The target was a PqqD family protein from the Bacteroidota/Chlorobiota group.

Target sequence: MMMRQFEVPGYAAVSDTGFVFLGNTGETFNMNELAKEIYEQFKLHKNTDDIFNYVLENYEVDRQTFERDFDDFINRLLSFGLVKEL

Starting nanobody, numbered sequentially along the chain: QVQLVESGGGSVQAGGSLRLSCAASGQTFRIRDMGWFRQAPGKEREGVAALSAFAFFIYYADSVKGRFTVSLDNAKNTVYLQMNSLKPEDTALYYCAASLDPTWDLLRASSYDYWGQGTQVTVSA

A model of the two together, with the target as the first chain:
């Protein structure tokens, strides 16, 4: 019942190596490969359930640990202005 | 409880490299963030580099960007700091820190719950 969706703001520039620059503030961020893949799925407006299942299907992660860390990641993305909730 | 042990410090000439290690033990599954801090004599402790859970986010102080690299080996519960192109101003006691809660500013020392004893890095001109 909680199918949350997010978008990446147009002023965010993402490199192939996971470097992210926010053009509105000049802030910079470094994401690992998994974080970059998740971030790119937000650019495609995938909901959090679809992204969560994508990671479980394609990566060897413990479901419980990843659920916690994914929630933390989303909250950080929101607070940094790297995504906006739709 | 979490324990952190740093290693890999030493003396090098300017331009040299060192790799620091921080081994975590105890209830390591509870760790959310880890970071490297440094303190030179007479100065405040400052954040150097940090990473969030799964290393999703990686942060560097402006003074070390492009020269230092932080990385995580989850299998060994160990965080590394590769320090290249070292300068005399990098001379300091380097500390590893861990937080059990996600933090908004990973380079802020007050966000961290557990600290190692530190390892000395000395860079001569």
């Amino acid at each position: 019942m909680m199918m949350r969706q997010f978008e990446v703001p147009g002023y965010a520039a993402v490199s192939d190596t996971g470097f992210v620059f926010l053009g509105n503030t000049g802030e910079t961020f470094n994401m690992n490969e998994l974080a970059k893949e998740i971030y790119e799925q937000f650019k495609l407006h995938k909901n959090t359930d679809d992204i969560f299942n994508y990671v479980l299907e394609n990566y060897e992660v413990d479901r419980q640990t990843f659920e916690r860390d994914f929630d933390d990641f989303i909250n950080r993305l929101l607070s940094f202005g790297l995504v906006k909730e739709l | 409880q979490v324990q952190l042990v740093e290693s890999g410090g030493g003396s090098v000439q300017a331009g040299g490299s060192l790799r620091l290690s921080c081994a975590a033990s105890g209830q390591t599954f509870r760790i959310r963030d880890m970071g490297w801090f440094r303190q030179a004599p007479g100065k405040e402790r400052e954040g150097v580099a940090a990473l969030s859970a799964f290393a999703f986010f990686i942060y560097y102080a402006d003074s070390v960007k492009g020269r230092f690299t932080v990385s995580l080996d989850n299998a060994k519960n160990t965080v590394y700091l590769q320090m290249n192109s070292l300068k005399p101003e990098d001379t300091a006691l380097y500390y590893c820190a861990a937080s059990l809660d996600p933090t908004w500013d990973l380079l802020r020392a007050s966000s961290y719950d557990y600290w190692g004893q530190g390892t000395q890095v000395t860079v001569s001109a």

Nothing was measured in the laboratory, and all structures and effects on binding are computational predictions.

The first step changed serine 52 to threonine in the nanobody's CDR2 and tryptophan 104 to leucine in CDR3. Per the model, the pair probably boosted affinity for the target. Ser52 had only grazed the target's Arg76, whereas threonine, with its extra methyl group, packed against it. Trp104 had rested on the target's Ser79, and the smaller leucine reached Arg76 and Phe80 as well. Either mutation could have supplied the gain, and both were carried forward in the incumbent, the best design so far.

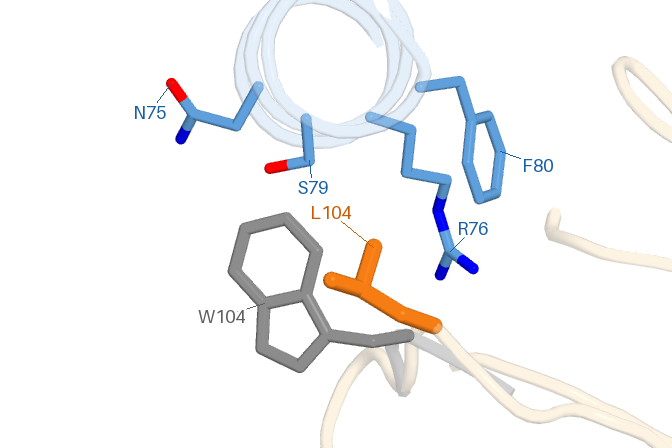
Tryptophan 104 to leucine near the target's Arg76, Ser79 and Phe80, with the old side chain gray, the new one orange and target residues blue. Dashes in these pictures mark polar contacts in a single prediction; the text goes by what most predictions agree on, which may be fewer bonds.

The second step changed threonine 103 to serine in CDR3. Next to the incumbent, this variant was predicted to bind about equally well. Both residues made a backbone hydrogen bond to the target's Arg76, suggesting that threonine's methyl group mattered little. The binder's Leu104 lost its packing on Arg76 at no evident cost. The incumbent stayed as it was.

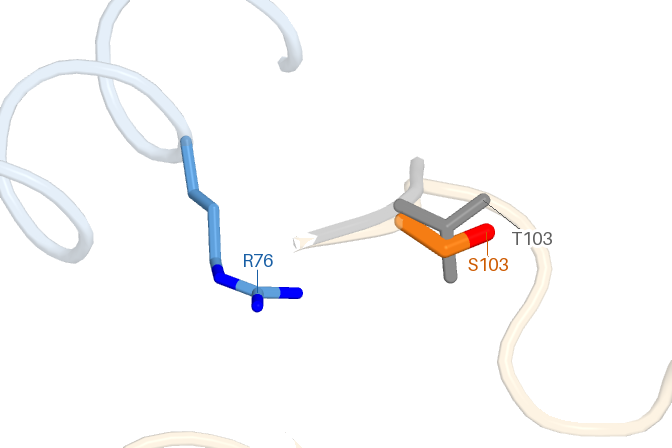
Threonine 103 to serine beside the target's Arg76.

The third step changed alanine 53 to aspartate and isoleucine 58 to valine, both in CDR2. The computed verdict was a large loss, with no reliable bound structure. Ala53 had packed against the target's Asp69, so an aspartate there would probably have pressed two negative charges together. Ile58 had formed a backbone-to-backbone hydrogen bond with the target's Asn30, which valine could also make. Aspartate was thus the likelier culprit, though it was not tested alone.

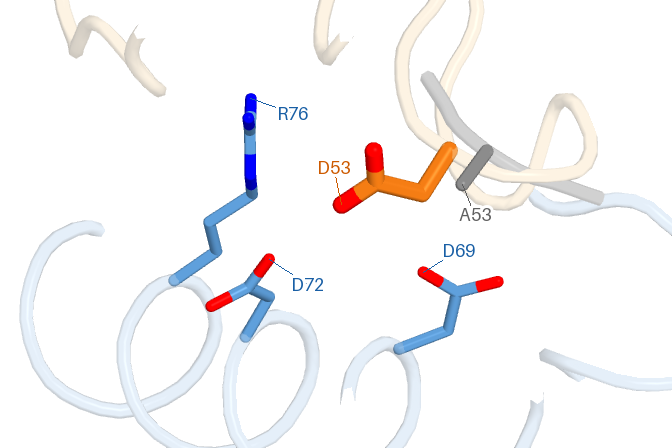
Alanine 53 to aspartate near the target's Asp69, Asp72 and Arg76.

The fourth step changed phenylalanine 56 to threonine in CDR2. With this mutation present, predicted binding appeared greatly diminished, and the nanobody could not be placed with confidence. Phe56 had bonded backbone to backbone with the target's Asn32 while its ring nestled among Leu34, Ala35, Ile38, Phe66 and Phe73. A short, polar threonine presumably left this hydrophobic pocket largely empty.

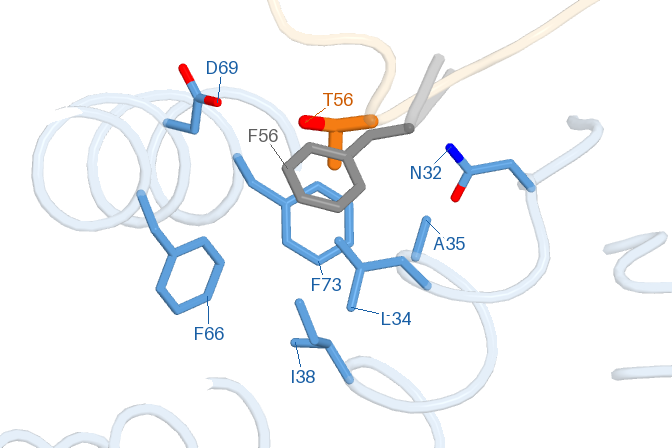
Phenylalanine 56 to threonine among the target's Leu34, Ala35, Ile38, Phe66 and Phe73.

The fifth step combined phenylalanine 29 to tyrosine in CDR1 with phenylalanine 56 to serine. The model classed the mutant as strongly affinity-reducing and found no dependable complex. The binder's Phe29 had made a backbone hydrogen bond to the target's Arg68, something tyrosine could in principle preserve. Serine offered the pocket even less than threonine had, which could have been enough to explain the result.

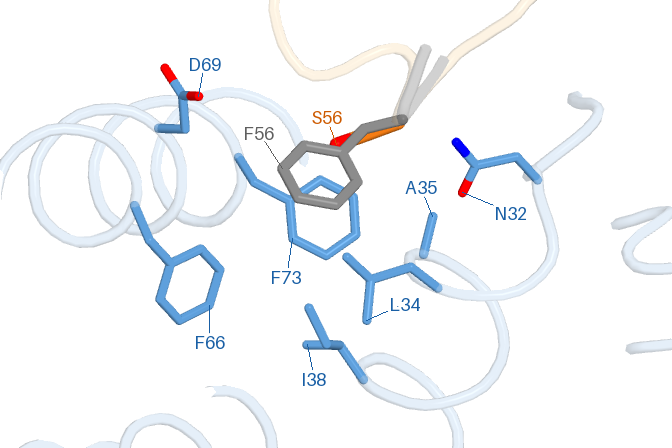
Phenylalanine 56 to serine among the target's Leu34, Ile38, Phe66 and Phe73.

The sixth step changed leucine 106 to tyrosine in CDR3. Set against the incumbent, its predicted affinity came out behind. Leucine had hardly reached the target's Arg76, while tyrosine hydrogen-bonded to it and packed on both Arg76 and Phe80. These contacts did not explain the loss, a reminder that touching more of the target need not improve a design.

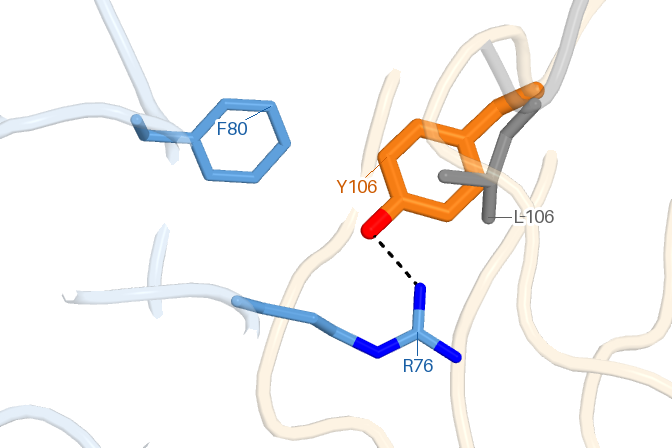
Leucine 106 to tyrosine beside the target's Arg76 and Phe80.

The seventh step changed alanine 55 to methionine and phenylalanine 57 to serine in CDR2. Per the model, they probably lowered affinity sharply, and the binding mode became uncertain. Ala55 had made a backbone hydrogen bond to the target's Asn32. Phe57 had filled a second, mostly hydrophobic site formed by the target's Phe29, Met31, Phe73, Arg76, Phe80 and Leu82. Losing that ring was a plausible cause, although the bulkier methionine might also have crowded the loop.

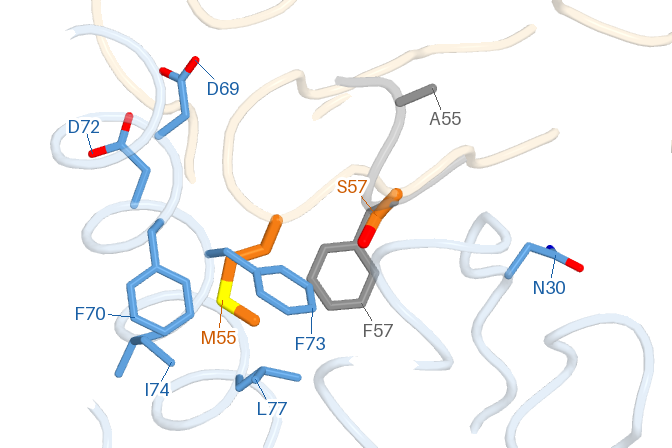
Phenylalanine 57 to serine and alanine 55 to methionine, laid onto the earlier design's pose near the target's Asn30, Asp69, Phe73 and Leu77.

The eighth step changed phenylalanine 54 to methionine in CDR2. The variant was predicted to bind better than the incumbent and replaced it. Methionine kept the backbone hydrogen bond to the target's Asn32 and the packing on Phe66 and Asp69. It gave up the contact with Val61, and the binder's Leu104 came away from Arg76. A flexible side chain may have fitted more comfortably than a rigid ring, but the contacts alone did not account for the gain.

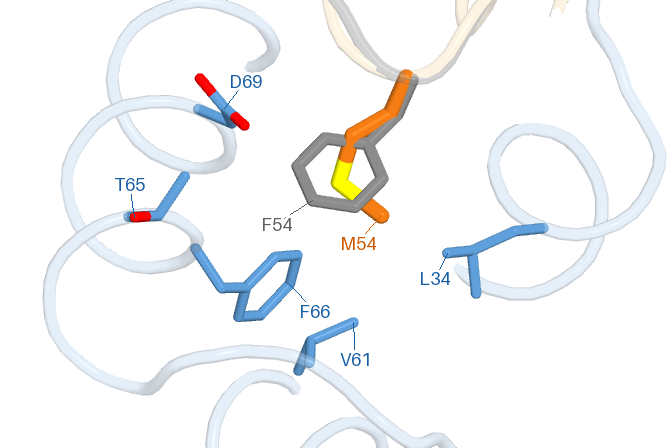
Phenylalanine 54 to methionine near the target's Val61, Phe66 and Asp69.

The ninth step paired arginine 32 to glutamine in CDR1 with phenylalanine 56 to tryptophan. The computed verdict was a loss. Arg32 had packed on the target's Arg68 despite their like charges, whereas glutamine made a backbone hydrogen bond to Arg76. Tryptophan kept the pocket contacts and added a hydrogen bond to the backbone of the target's Asp69. However, the binder's Phe29 and Met54 lost their hydrogen bonds, and Ala53 lost its packing. Either mutation might have unsettled these neighbors.

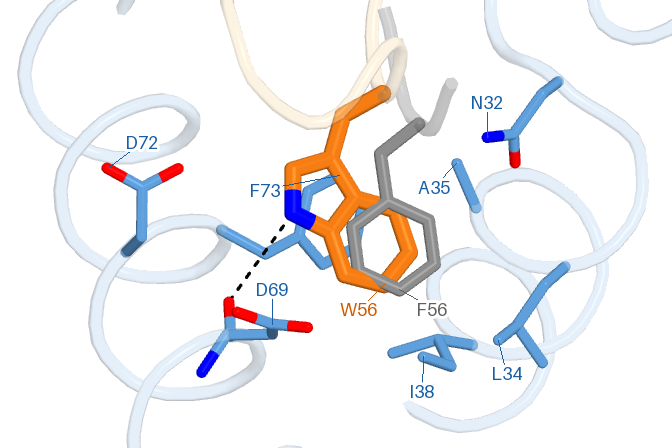
Phenylalanine 56 to tryptophan among the target's Leu34, Ile38, Asp69 and Phe73.

The tenth step changed arginine 32 to aspartate and leucine 104 to isoleucine. In their presence, modelled binding appeared diminished. Asp32 traded like-charge proximity to the target's Arg68 for the same problem with Asp72, and Ile104 held neither of leucine's contacts with Ser79 and Phe80. The binder's Arg30 gained a salt bridge to the target's Asp69, but the binder's Phe29 and Ala53 again lost their contacts. Charge repulsion may have contributed, though neither mutation was isolated.

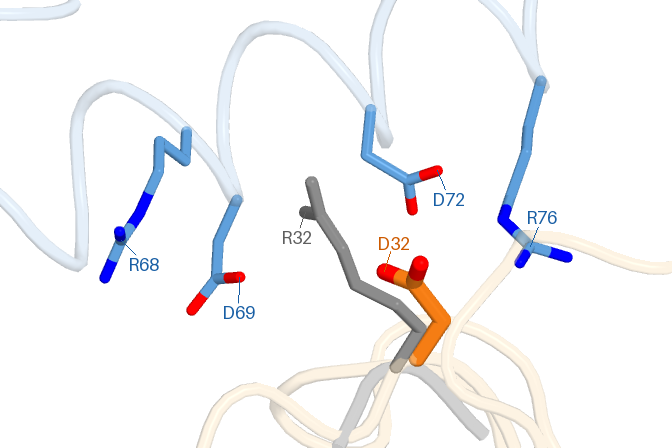
Arginine 32 to aspartate near the target's Arg68, Asp69 and Asp72.

The eleventh step changed phenylalanine 57 to tyrosine. The prediction classed this mutant as strongly affinity-reducing, with no trustworthy docked structure. Phenylalanine had lain among the target's Met31, Phe73, Leu77, Phe80 and Leu82, and tyrosine added only a hydroxyl. The site probably had neither room nor a hydrogen-bonding partner for that group.

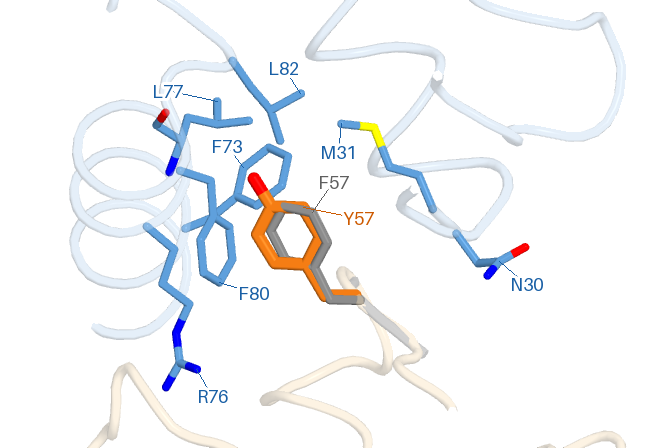
Phenylalanine 57 to tyrosine among the target's Met31, Phe73, Leu77, Phe80 and Leu82.

The twelfth step changed isoleucine 31 to arginine and arginine 32 to lysine in CDR1. The variant's computed affinity came out behind the incumbent's. Ile31 had merely brushed the target's Arg68, while Arg31 packed on it, like charges together, and formed salt bridges with Asp69 and Asp72. Lys32 made no lasting contact, and the binder's Phe29, Ala53 and Met54 lost the same interactions as in the ninth step. The new salt bridges apparently did not repay those losses.

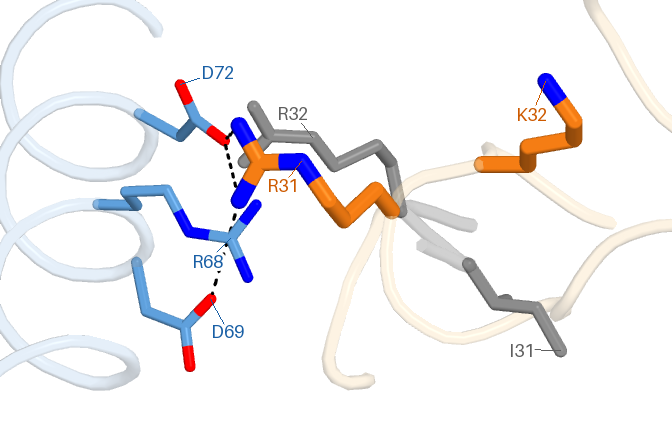
Isoleucine 31 to arginine and arginine 32 to lysine near the target's Arg68, Asp69 and Asp72.

The thirteenth step combined arginine 32 to serine with phenylalanine 56 to isoleucine. Per the model, affinity probably fell steeply, and no convincing complex emerged. Serine was likely too short to replace arginine's packing on the target's Arg68. Isoleucine was hydrophobic, but its branched shape may have been a poor substitute for a flat ring in the pocket. The two effects could not be separated.

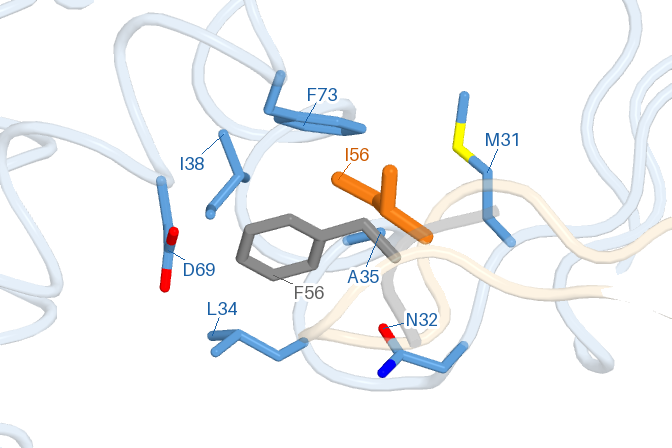
Phenylalanine 56 to isoleucine, laid onto the earlier design's pose near the target's Leu34, Ile38 and Phe73.

The fourteenth step changed leucine 104 to valine. Next to the incumbent, which was retained, the variant was expected to bind about equally well. Leucine had packed on the target's Ser79 and Phe80, and valine made no persistent contact. That packing therefore seemed dispensable, which cast more suspicion on Asp32 than on Ile104 in the tenth step.

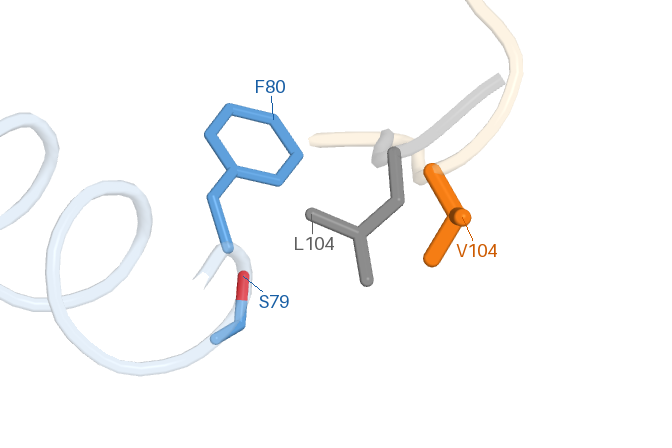
Leucine 104 to valine beside the target's Ser79 and Phe80.

The fifteenth step changed phenylalanine 29 to tyrosine and phenylalanine 56 to tyrosine. The predicted verdict was a large loss, and the bound arrangement was left in doubt. The binder's Phe29 had hydrogen-bonded to the target's Arg68, and Phe56 had occupied the pocket by Leu34, Ile38 and Phe73. Burying a hydroxyl there was probably costly, although a contribution from Tyr29 could not be excluded.

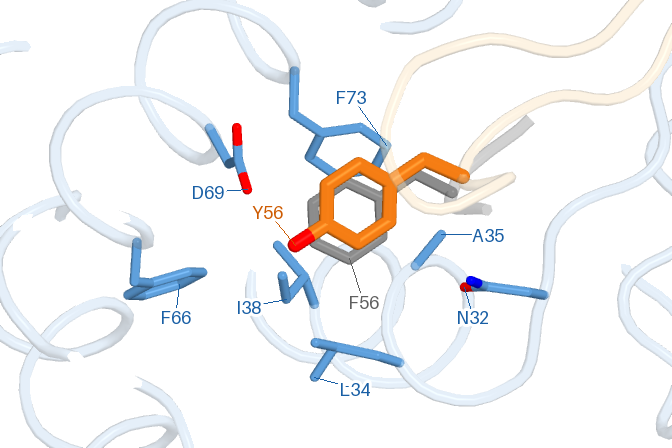
Phenylalanine 56 to tyrosine among the target's Leu34, Ala35, Ile38 and Phe73.

The sixteenth step changed threonine 103 to serine and aspartate 105 to arginine in CDR3. With both present, predicted binding appeared enhanced, and the variant became the incumbent. Ser103 preserved the backbone hydrogen bond to the target's Arg76. Asp105 had made no stable contact, whereas the long, positive arginine formed a salt bridge with the target's Glu27. Because the serine alone had been neutral in an earlier incumbent, the arginine was the likely source of the gain.

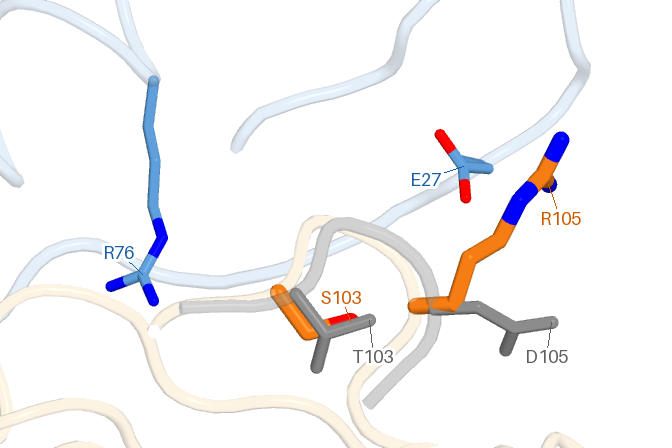
Threonine 103 to serine and aspartate 105 to arginine near the target's Arg76 and Glu27.

The seventeenth step paired arginine 32 to tyrosine with phenylalanine 56 to tyrosine. The model classed the mutant as strongly affinity-reducing. Arg32 had packed on the target's Arg68 and, in this incumbent, formed a salt bridge with Asp72, while Tyr32 only packed on Asp72. Tyr56 stayed in the pocket but lost contact with the target's Ile38. The binder's Met54 also left Phe66, and Arg105 lost its salt bridge to Glu27. Both mutations could have contributed.

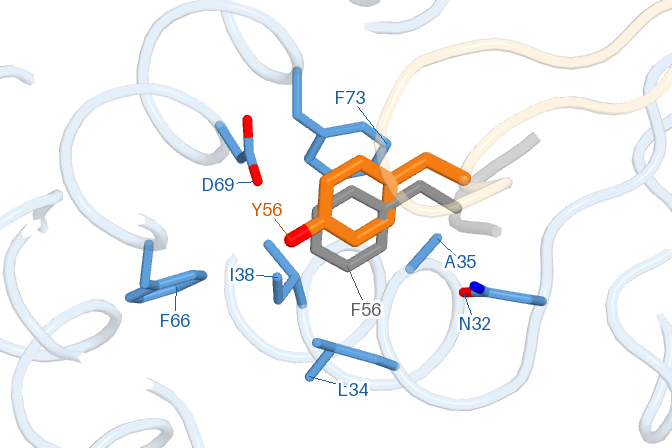
Phenylalanine 56 to tyrosine near the target's Leu34, Ile38, Phe66 and Phe73.

The best design was the incumbent from the sixteenth step, carrying serine 52 to threonine, phenylalanine 54 to methionine, threonine 103 to serine, tryptophan 104 to leucine and aspartate 105 to arginine. It was predicted to bind far better than the starting nanobody, with a confidently modelled interface.

Final sequence: QVQLVESGGGSVQAGGSLRLSCAASGQTFRIRDMGWFRQAPGKEREGVAALTAMAFFIYYADSVKGRFTVSLDNAKNTVYLQMNSLKPEDTALYYCAASLDPSLRLLRASSYDYWGQGTQVTVSA

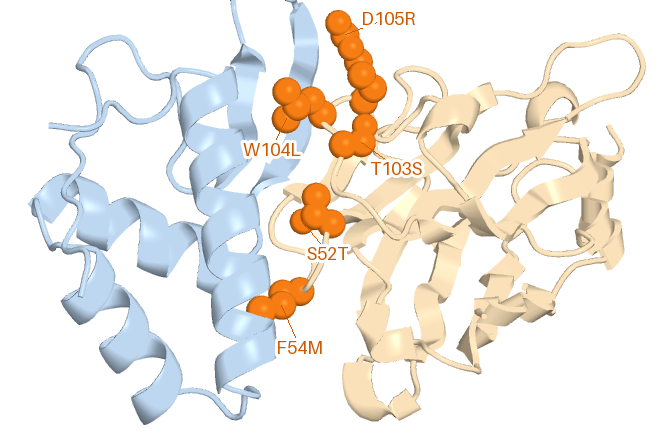
The whole final complex, with the target pale blue, the binder pale orange and side chains that differ from the start as orange spheres.

Overall, the predictions favored a binder anchored by two phenylalanines in CDR2. Phe56 filled the pocket by the target's Leu34, Ala35, Ile38 and Phe73, and Phe57 lay among the target's Phe29, Met31, Phe73, Leu77 and Phe80. Backbone hydrogen bonds to the target's Asn30 and Asn32 held the loop in place. Every variant that replaced either ring fared worse, though most carried a second mutation. Beside these anchors, the predictions favored methionine at 54 and retained a small, uncharged alanine at 53.

Around that core, the favored design matched the target's charges, with the binder's Arg32 paired to Asp72, Asp33 to Arg76 and Arg105 to Glu27. No variant lacking Arg32 kept pace, although that position was never mutated alone. Position 103 accepted serine or threonine, and 104 accepted leucine or valine. The predictions argued against small or hydroxyl-bearing replacements for the two anchors, against tyrosine at 106, and probably against acidic side chains facing the target's Asp69 and Asp72.